The target was a DUF3842 family protein from Sporomusa.

Target sequence: MYIAVIDGQGGGIGRVIIDRVRNEFRNSVEILAIGTNSQATSVMLRAGANEGATGENAVICNIDEVDLILGPLSIILPNSMKGELTAKMAKRVVTCKARKILLPIHRNNIDLIGIQSEPLPHMVEELVIQMKHYIQSGRRE

Starting nanobody, numbered sequentially along the chain: EVQLVESGGGVVQPGGSLRLSCVASRILSPFRPIAWYRQTPGNQRDWLATILSRTGAEYADSVKGRFTVSRDNAKNTVYLQMNSLRPEDTALYYCRDVRDDYWGQGTLVTVSS

Everything said here about structures and binding comes from computational prediction, not measurement.

The first variant, S53N/R96I, was predicted to bind more weakly than the starting design. In CDR2, N53 kept the serine's contact with target S28 and added hydrogen bonds to the backbone of target N27 and S28. In CDR3, R96 had rested against target G138, whereas I96 found no lasting partner. Binder V98 picked up that contact, but framework Y37 stopped packing against target Q136. The losses apparently outweighed the new hydrogen bonds.

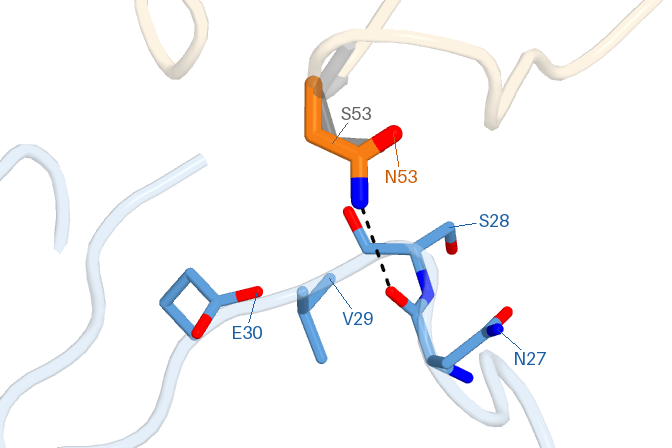
S53N beside target N27, S28, V29 and E30, with the old side chain gray, the new one orange and target residues blue. Here and below, any dashes link polar atoms that lie close in one sampled model; the description keeps to bonds found in a majority of the models.

F31M/S53Q ranked far worse than the start, and could not be placed on the target with confidence. F31, in CDR1, had lain against target M1 and E30 and made a backbone hydrogen bond with M1. Trading its rigid ring for a flexible chain may have loosened that patch, though the longer residue at binder 53 could also have been responsible.

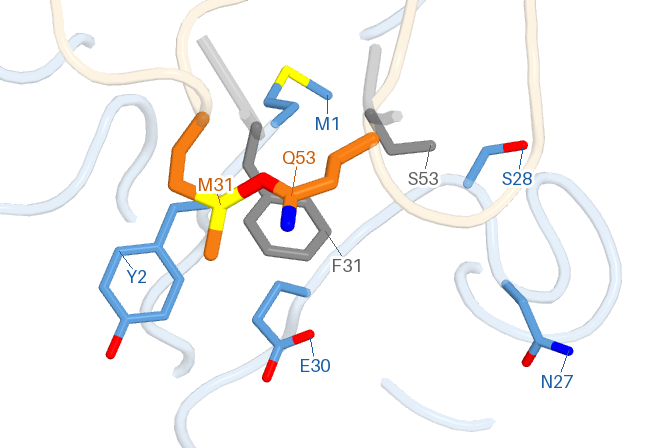
F31M/S53Q overlaid on the earlier pose, with target M1, Y2, N27, S28 and E30.

With T50V/R96K, predicted affinity was lower than at the start. T50, in CDR2, had both packed against target I135 and hydrogen-bonded to its backbone. Valine, similar in shape but without the hydroxyl, kept only the packing. K96 did not hold the arginine's contact with target G138, which suggested that positive charge alone was not enough there.

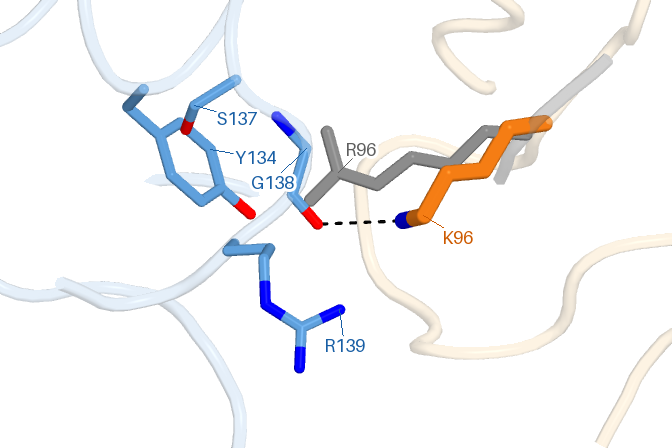
R96K near target Y134, S137, G138 and R139.

The CDR3 pair R99G/Y102R outperformed the starting design in silico and became the running best. R99 had formed a salt bridge with target D67 and a hydrogen bond to the backbone of target D64, while G99 only grazed target Y134 and R139. Binder 102 had no stable contact before or after. Elsewhere, binder R96 gained a hydrogen bond to the backbone of target R139, binder V98 met target G138, and binder E58 met target I135. Glycine may have let the loop settle against the target's C-terminal tail, although neither change was tried alone.

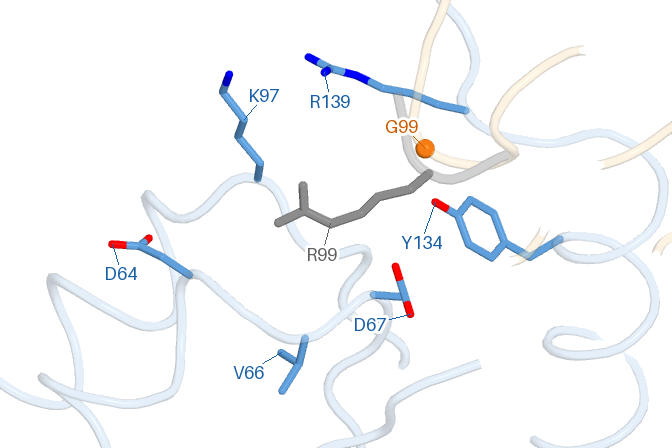
R99G among target D64, V66, D67, K97, Y134 and R139.

P33N/A35Y, both in CDR1, ranked far below the running best and gave no reliable pose. P33 had sat against target M1 and D67, and A35 had just reached target I135. Losing the proline's rigidity could have unsettled the loop, and a tyrosine may not have fitted where an alanine had been.

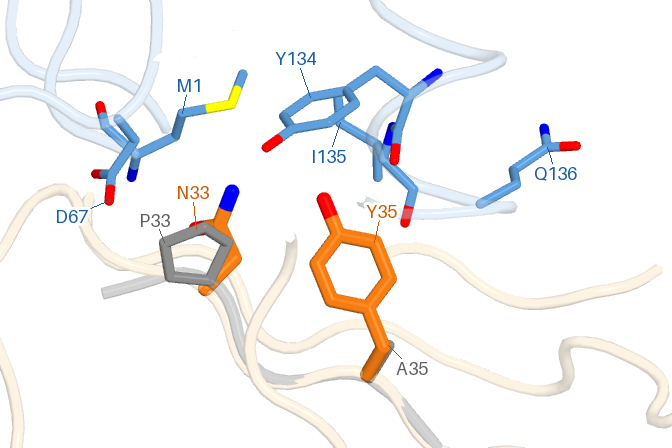
P33N/A35Y superimposed on the earlier pose, with target M1, D67, Y134, I135 and Q136.

P33L/G99R was predicted to bind much more weakly than the running best. L33 kept the proline's partners, reached target Y134 and bonded through its backbone to target D67. R99 hydrogen-bonded to the backbone of target D64 and V66 and lay along target D67, K97 and A98. However, binder V98 lost its contact with target G138 and its backbone bond with R139, and binder Y37 lost its packing on target Q136. The new contacts seemed a poor exchange for the hold on the tail.

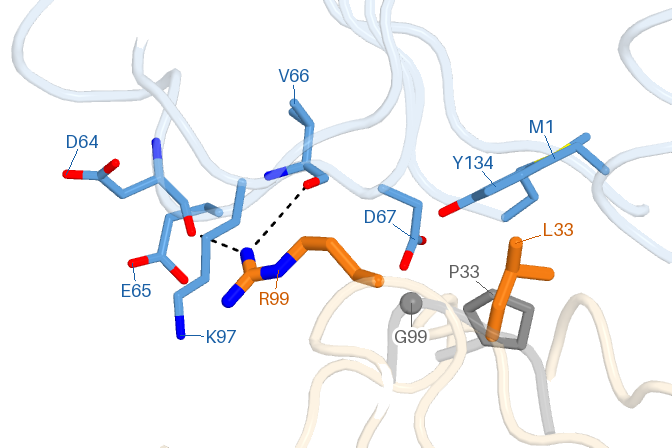
P33L/G99R with target M1, D64, E65, V66, D67, K97 and Y134.

For the CDR2 changes L52W/G56R, predicted affinity was far lower, and no trustworthy complex emerged. L52 had fitted against target S28 and I135 while its backbone paired with target M1, and G56 had only brushed target S28. Both replacements were much bulkier, so crowding was a plausible cause.

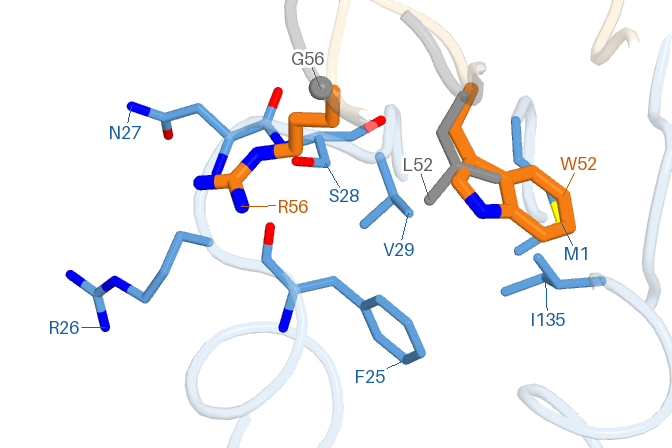
L52W/G56R placed on the earlier pose, with target M1, F25, R26, N27, S28, V29 and I135.

S53Y/G56E underperformed the running best in silico. Y53 lay against target S28 as the serine had, and E56 now packed there too, closer than the glycine had come. These contacts did not explain the decline.

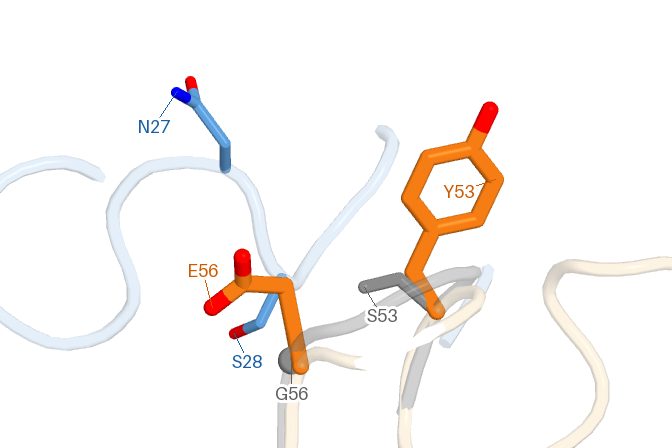
S53Y/G56E next to target N27 and S28.

L52S/S53N ranked much worse than the running best, with its binding mode left uncertain. Both old residues had touched target S28, and L52 had also covered target I135. Since N53 had been compatible with a bound pose in the first variant, suspicion fell mainly on the small, polar S52, which would offer I135 little hydrophobic surface.

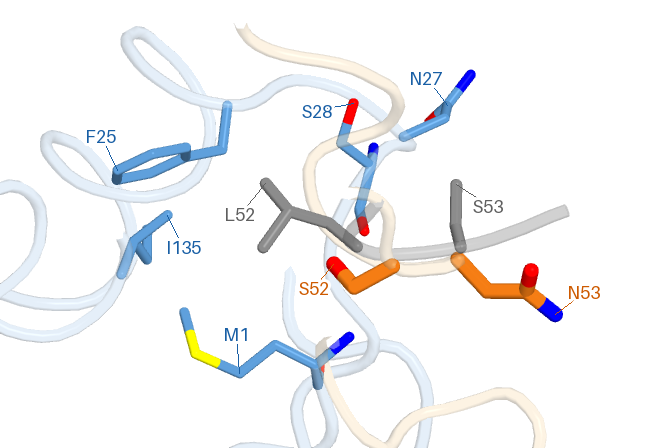
L52S/S53N overlaid on the earlier pose, with target M1, F25, N27, S28 and I135.

Predicted affinity was far lower for R32K/T50I. In CDR1, R32 had scarcely reached target D67. K32 made a salt bridge with it, but also came near the like charge of target K97. I50 packed against target I135 without the threonine's hydrogen bond, as V50 had. Binder L52 and S53 gained contacts, but binder Y37 and E58 lost packing on target Q136 and I135, and binder R96 lost its bond to target R139. The missing hydroxyl and the charge repulsion may both have contributed.

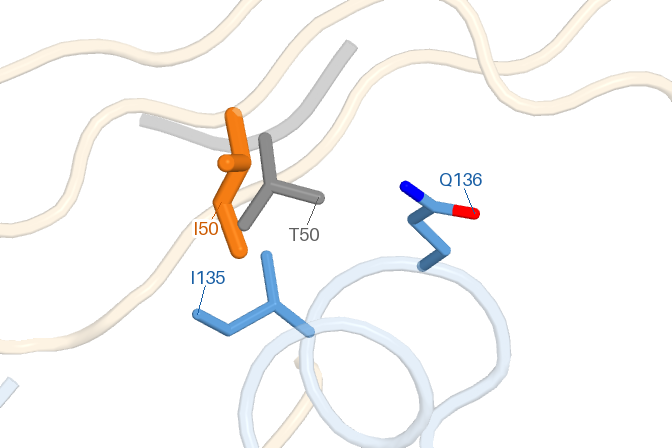
T50I beside target I135 and Q136.

F31I/D101Y was predicted to bind more tightly and became the running best, with R99G/Y102R carried along. I31 kept the backbone bond with target M1 and the contact with E30, and added packing against target Y2. In CDR3, D101 had touched target R139 and E141, and Y101 spanned R140 as well. An aromatic ring can lie along arginine side chains, and it removed a negative charge near target E141. Binder L52 gained contact with target M1, while binder E58 and V98 lost target I135 and G138, respectively. Either change could have driven the gain.

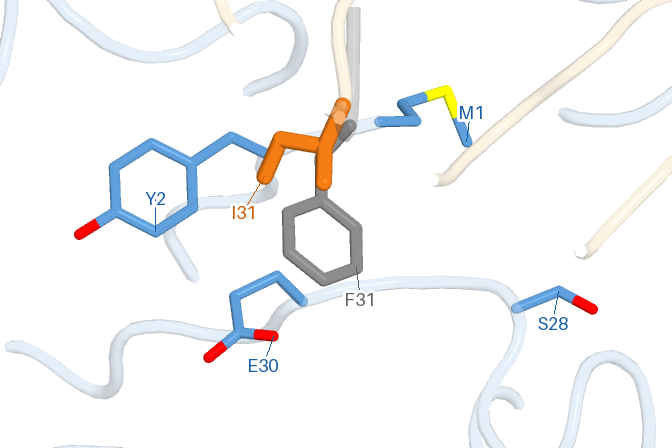
F31I with target M1, Y2, S28 and E30.

G99R/Y101D ranked worse than the new running best. R99 hydrogen-bonded to the backbone of target E65 and, through its own backbone, to target R139. D101 only skimmed target R140, where the tyrosine had covered R139 through E141. Binder R96 and V98 both lost their bonds to target R139, again suggesting that the hold on the tail mattered.

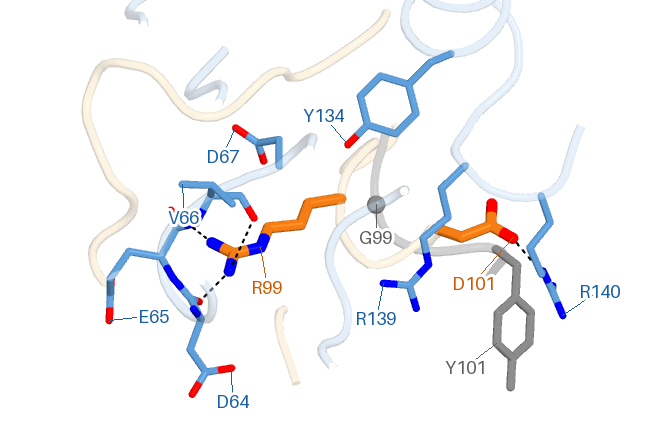
G99R/Y101D with target D64, E65, V66, D67, Y134, R139 and R140.

S53I/Y101E underperformed the running best by a wide margin in silico, and the prediction settled on no dependable pose. It put a branched hydrophobic residue where serine had met target S28, and an acid where tyrosine had lain along the tail. Glutamate might have been expected to suit target R139 and R140, but it lacked the ring's broad surface and could have been repelled by target E141.

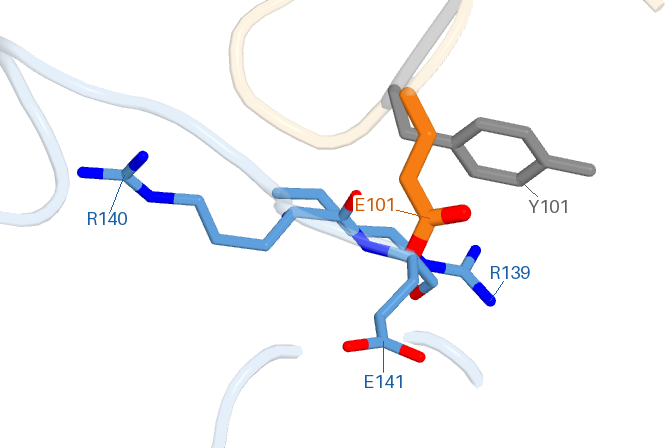
Y101E superimposed on the earlier pose, with target R139, R140 and E141.

V98F/G99L was predicted to bind far more weakly. F98 kept the valine's packing on target Y134 and its backbone bond with R139, and also reached target M1, I135 and G138. L99 bonded through its backbone to target R139, and binder Y37 and E58 gained contacts. Yet binder R96 and Y101 both lost their hold on target R139, so the added bulk may have displaced more useful interactions.

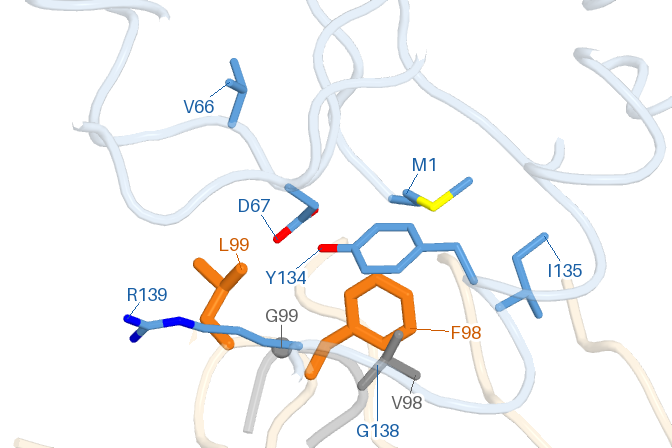
V98F/G99L among target M1, V66, D67, Y134, I135, G138 and R139.

I31N/G99R had lower predicted affinity than the running best. N31 preserved the backbone bond with target M1 but lost the isoleucine's packing against target Y2 and E30, consistent with that patch preferring a nonpolar partner. R99 restored the original salt bridge with target D67, which did not rescue the variant.

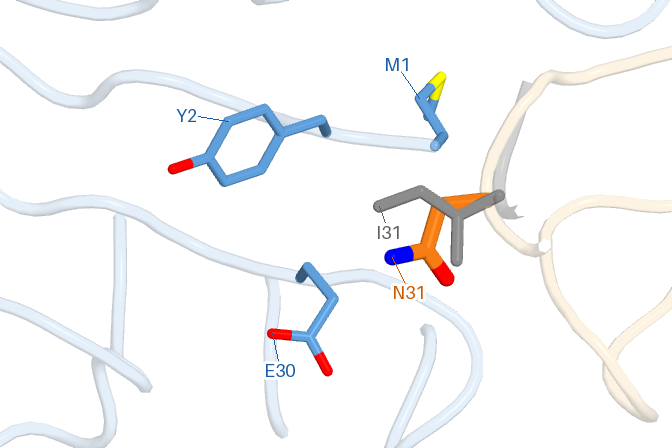
I31N near target M1, Y2 and E30.

G56H/Y101F ranked about level with the running best and was not carried forward. H56 packed against target S28, which the glycine had hardly reached. F101 still lay along target R140 and E141, though no longer R139. The ring therefore seemed more important than the hydroxyl, unless the two changes offset each other.

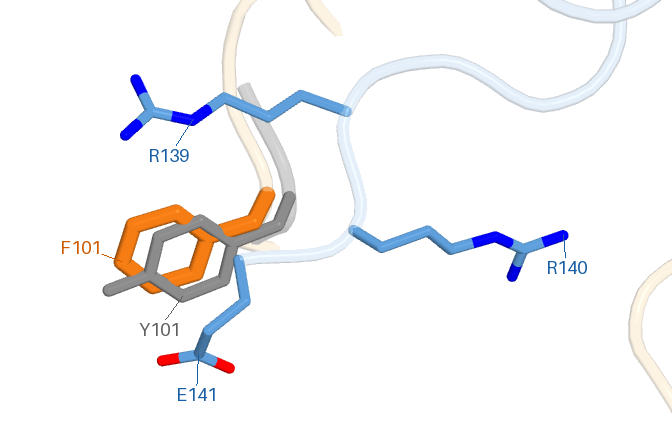
Y101F beside target R139, R140 and E141.

For P33R/V98L, predicted affinity dropped sharply and no convincing pose was found. The compact P33 had fitted against target M1 and D67, and V98 against target Y134. Arginine could in principle have paired with D67, but both changes added bulk to neighboring parts of the interface, where there may have been little room.

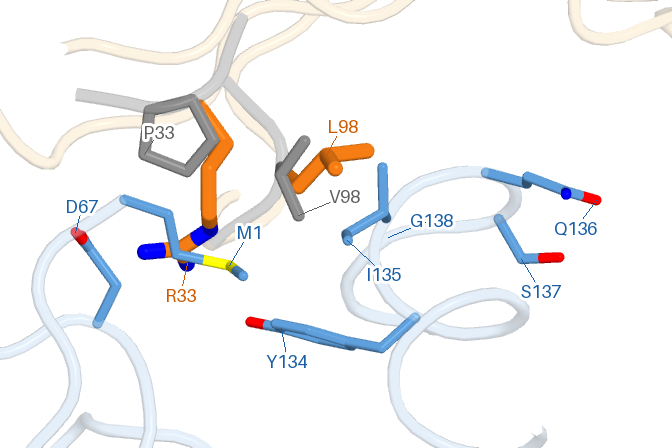
P33R/V98L placed on the earlier pose, with target M1, D67, Y134, I135, Q136, S137 and G138.

T50F/R96N ranked far worse than the running best, and the nanobody moved to a different pose. T50 had bonded to target I135, and R96 to the backbone of target S137 and R139. Now F50 lay against target V16 and P121, and N96 had no persistent partner. Removing these polar anchors together probably cost the original fit.

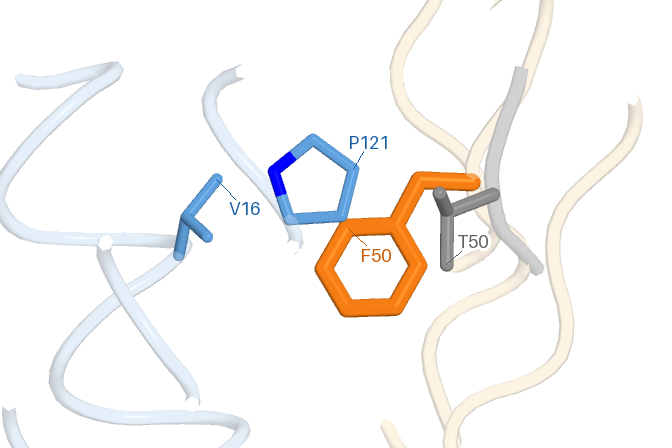
T50F with target V16 and P121, the old binder overlaid on the new pose.

The best design overall carried F31I/R99G/D101Y/Y102R. It ranked far better than the start, and its interface was predicted with confidence.

Final sequence: EVQLVESGGGVVQPGGSLRLSCVASRILSPIRPIAWYRQTPGNQRDWLATILSRTGAEYADSVKGRFTVSRDNAKNTVYLQMNSLRPEDTALYYCRDVGDYRWGQGTLVTVSS

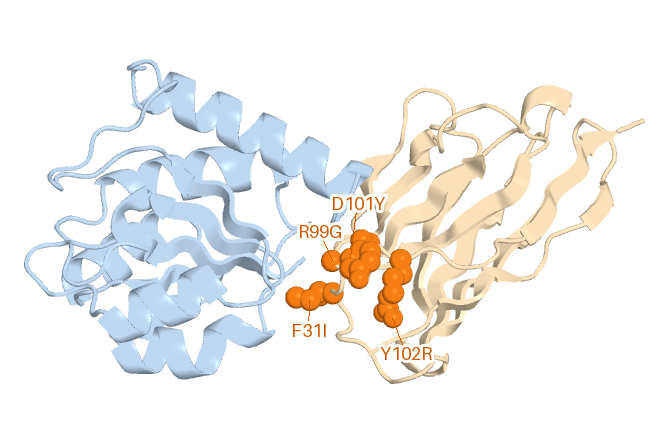
The whole final complex, with the target pale blue, the binder pale orange and the side chains that differ from the start as orange spheres.

The predictions favored a binder that held the target's N-terminus and its C-terminal stretch together, though the paired changes left each single-position preference an inference. At the N-terminus, the backbones of binder 31 and 52 bonded to target M1. The favored side chains were isoleucine at 31 against target Y2 and E30, proline at 33 against target M1 and D67, leucine at 52 against target S28 and I135, and a small serine at 53. Toward the C-terminus, binder T50 supplied a hydroxyl for the backbone of target I135, and framework Y37 and W47, never varied, met target Q136. In CDR3, the predictions favored arginine at 96 to reach the backbone of target S137 and R139, a compact valine at 98 against target Y134, glycine at 99, and an aromatic ring at 101 along the tail.

The predictions disfavored replacing binder T50 or R96, adding bulk at 33, 52, 98 or 99, putting small polar residues at 31 or 52, and placing an acid at 101. Salt bridges to target D67 came with no predicted gain, and extra contacts did not pay off when the hydrogen bond from binder R96 to target R139 was lost.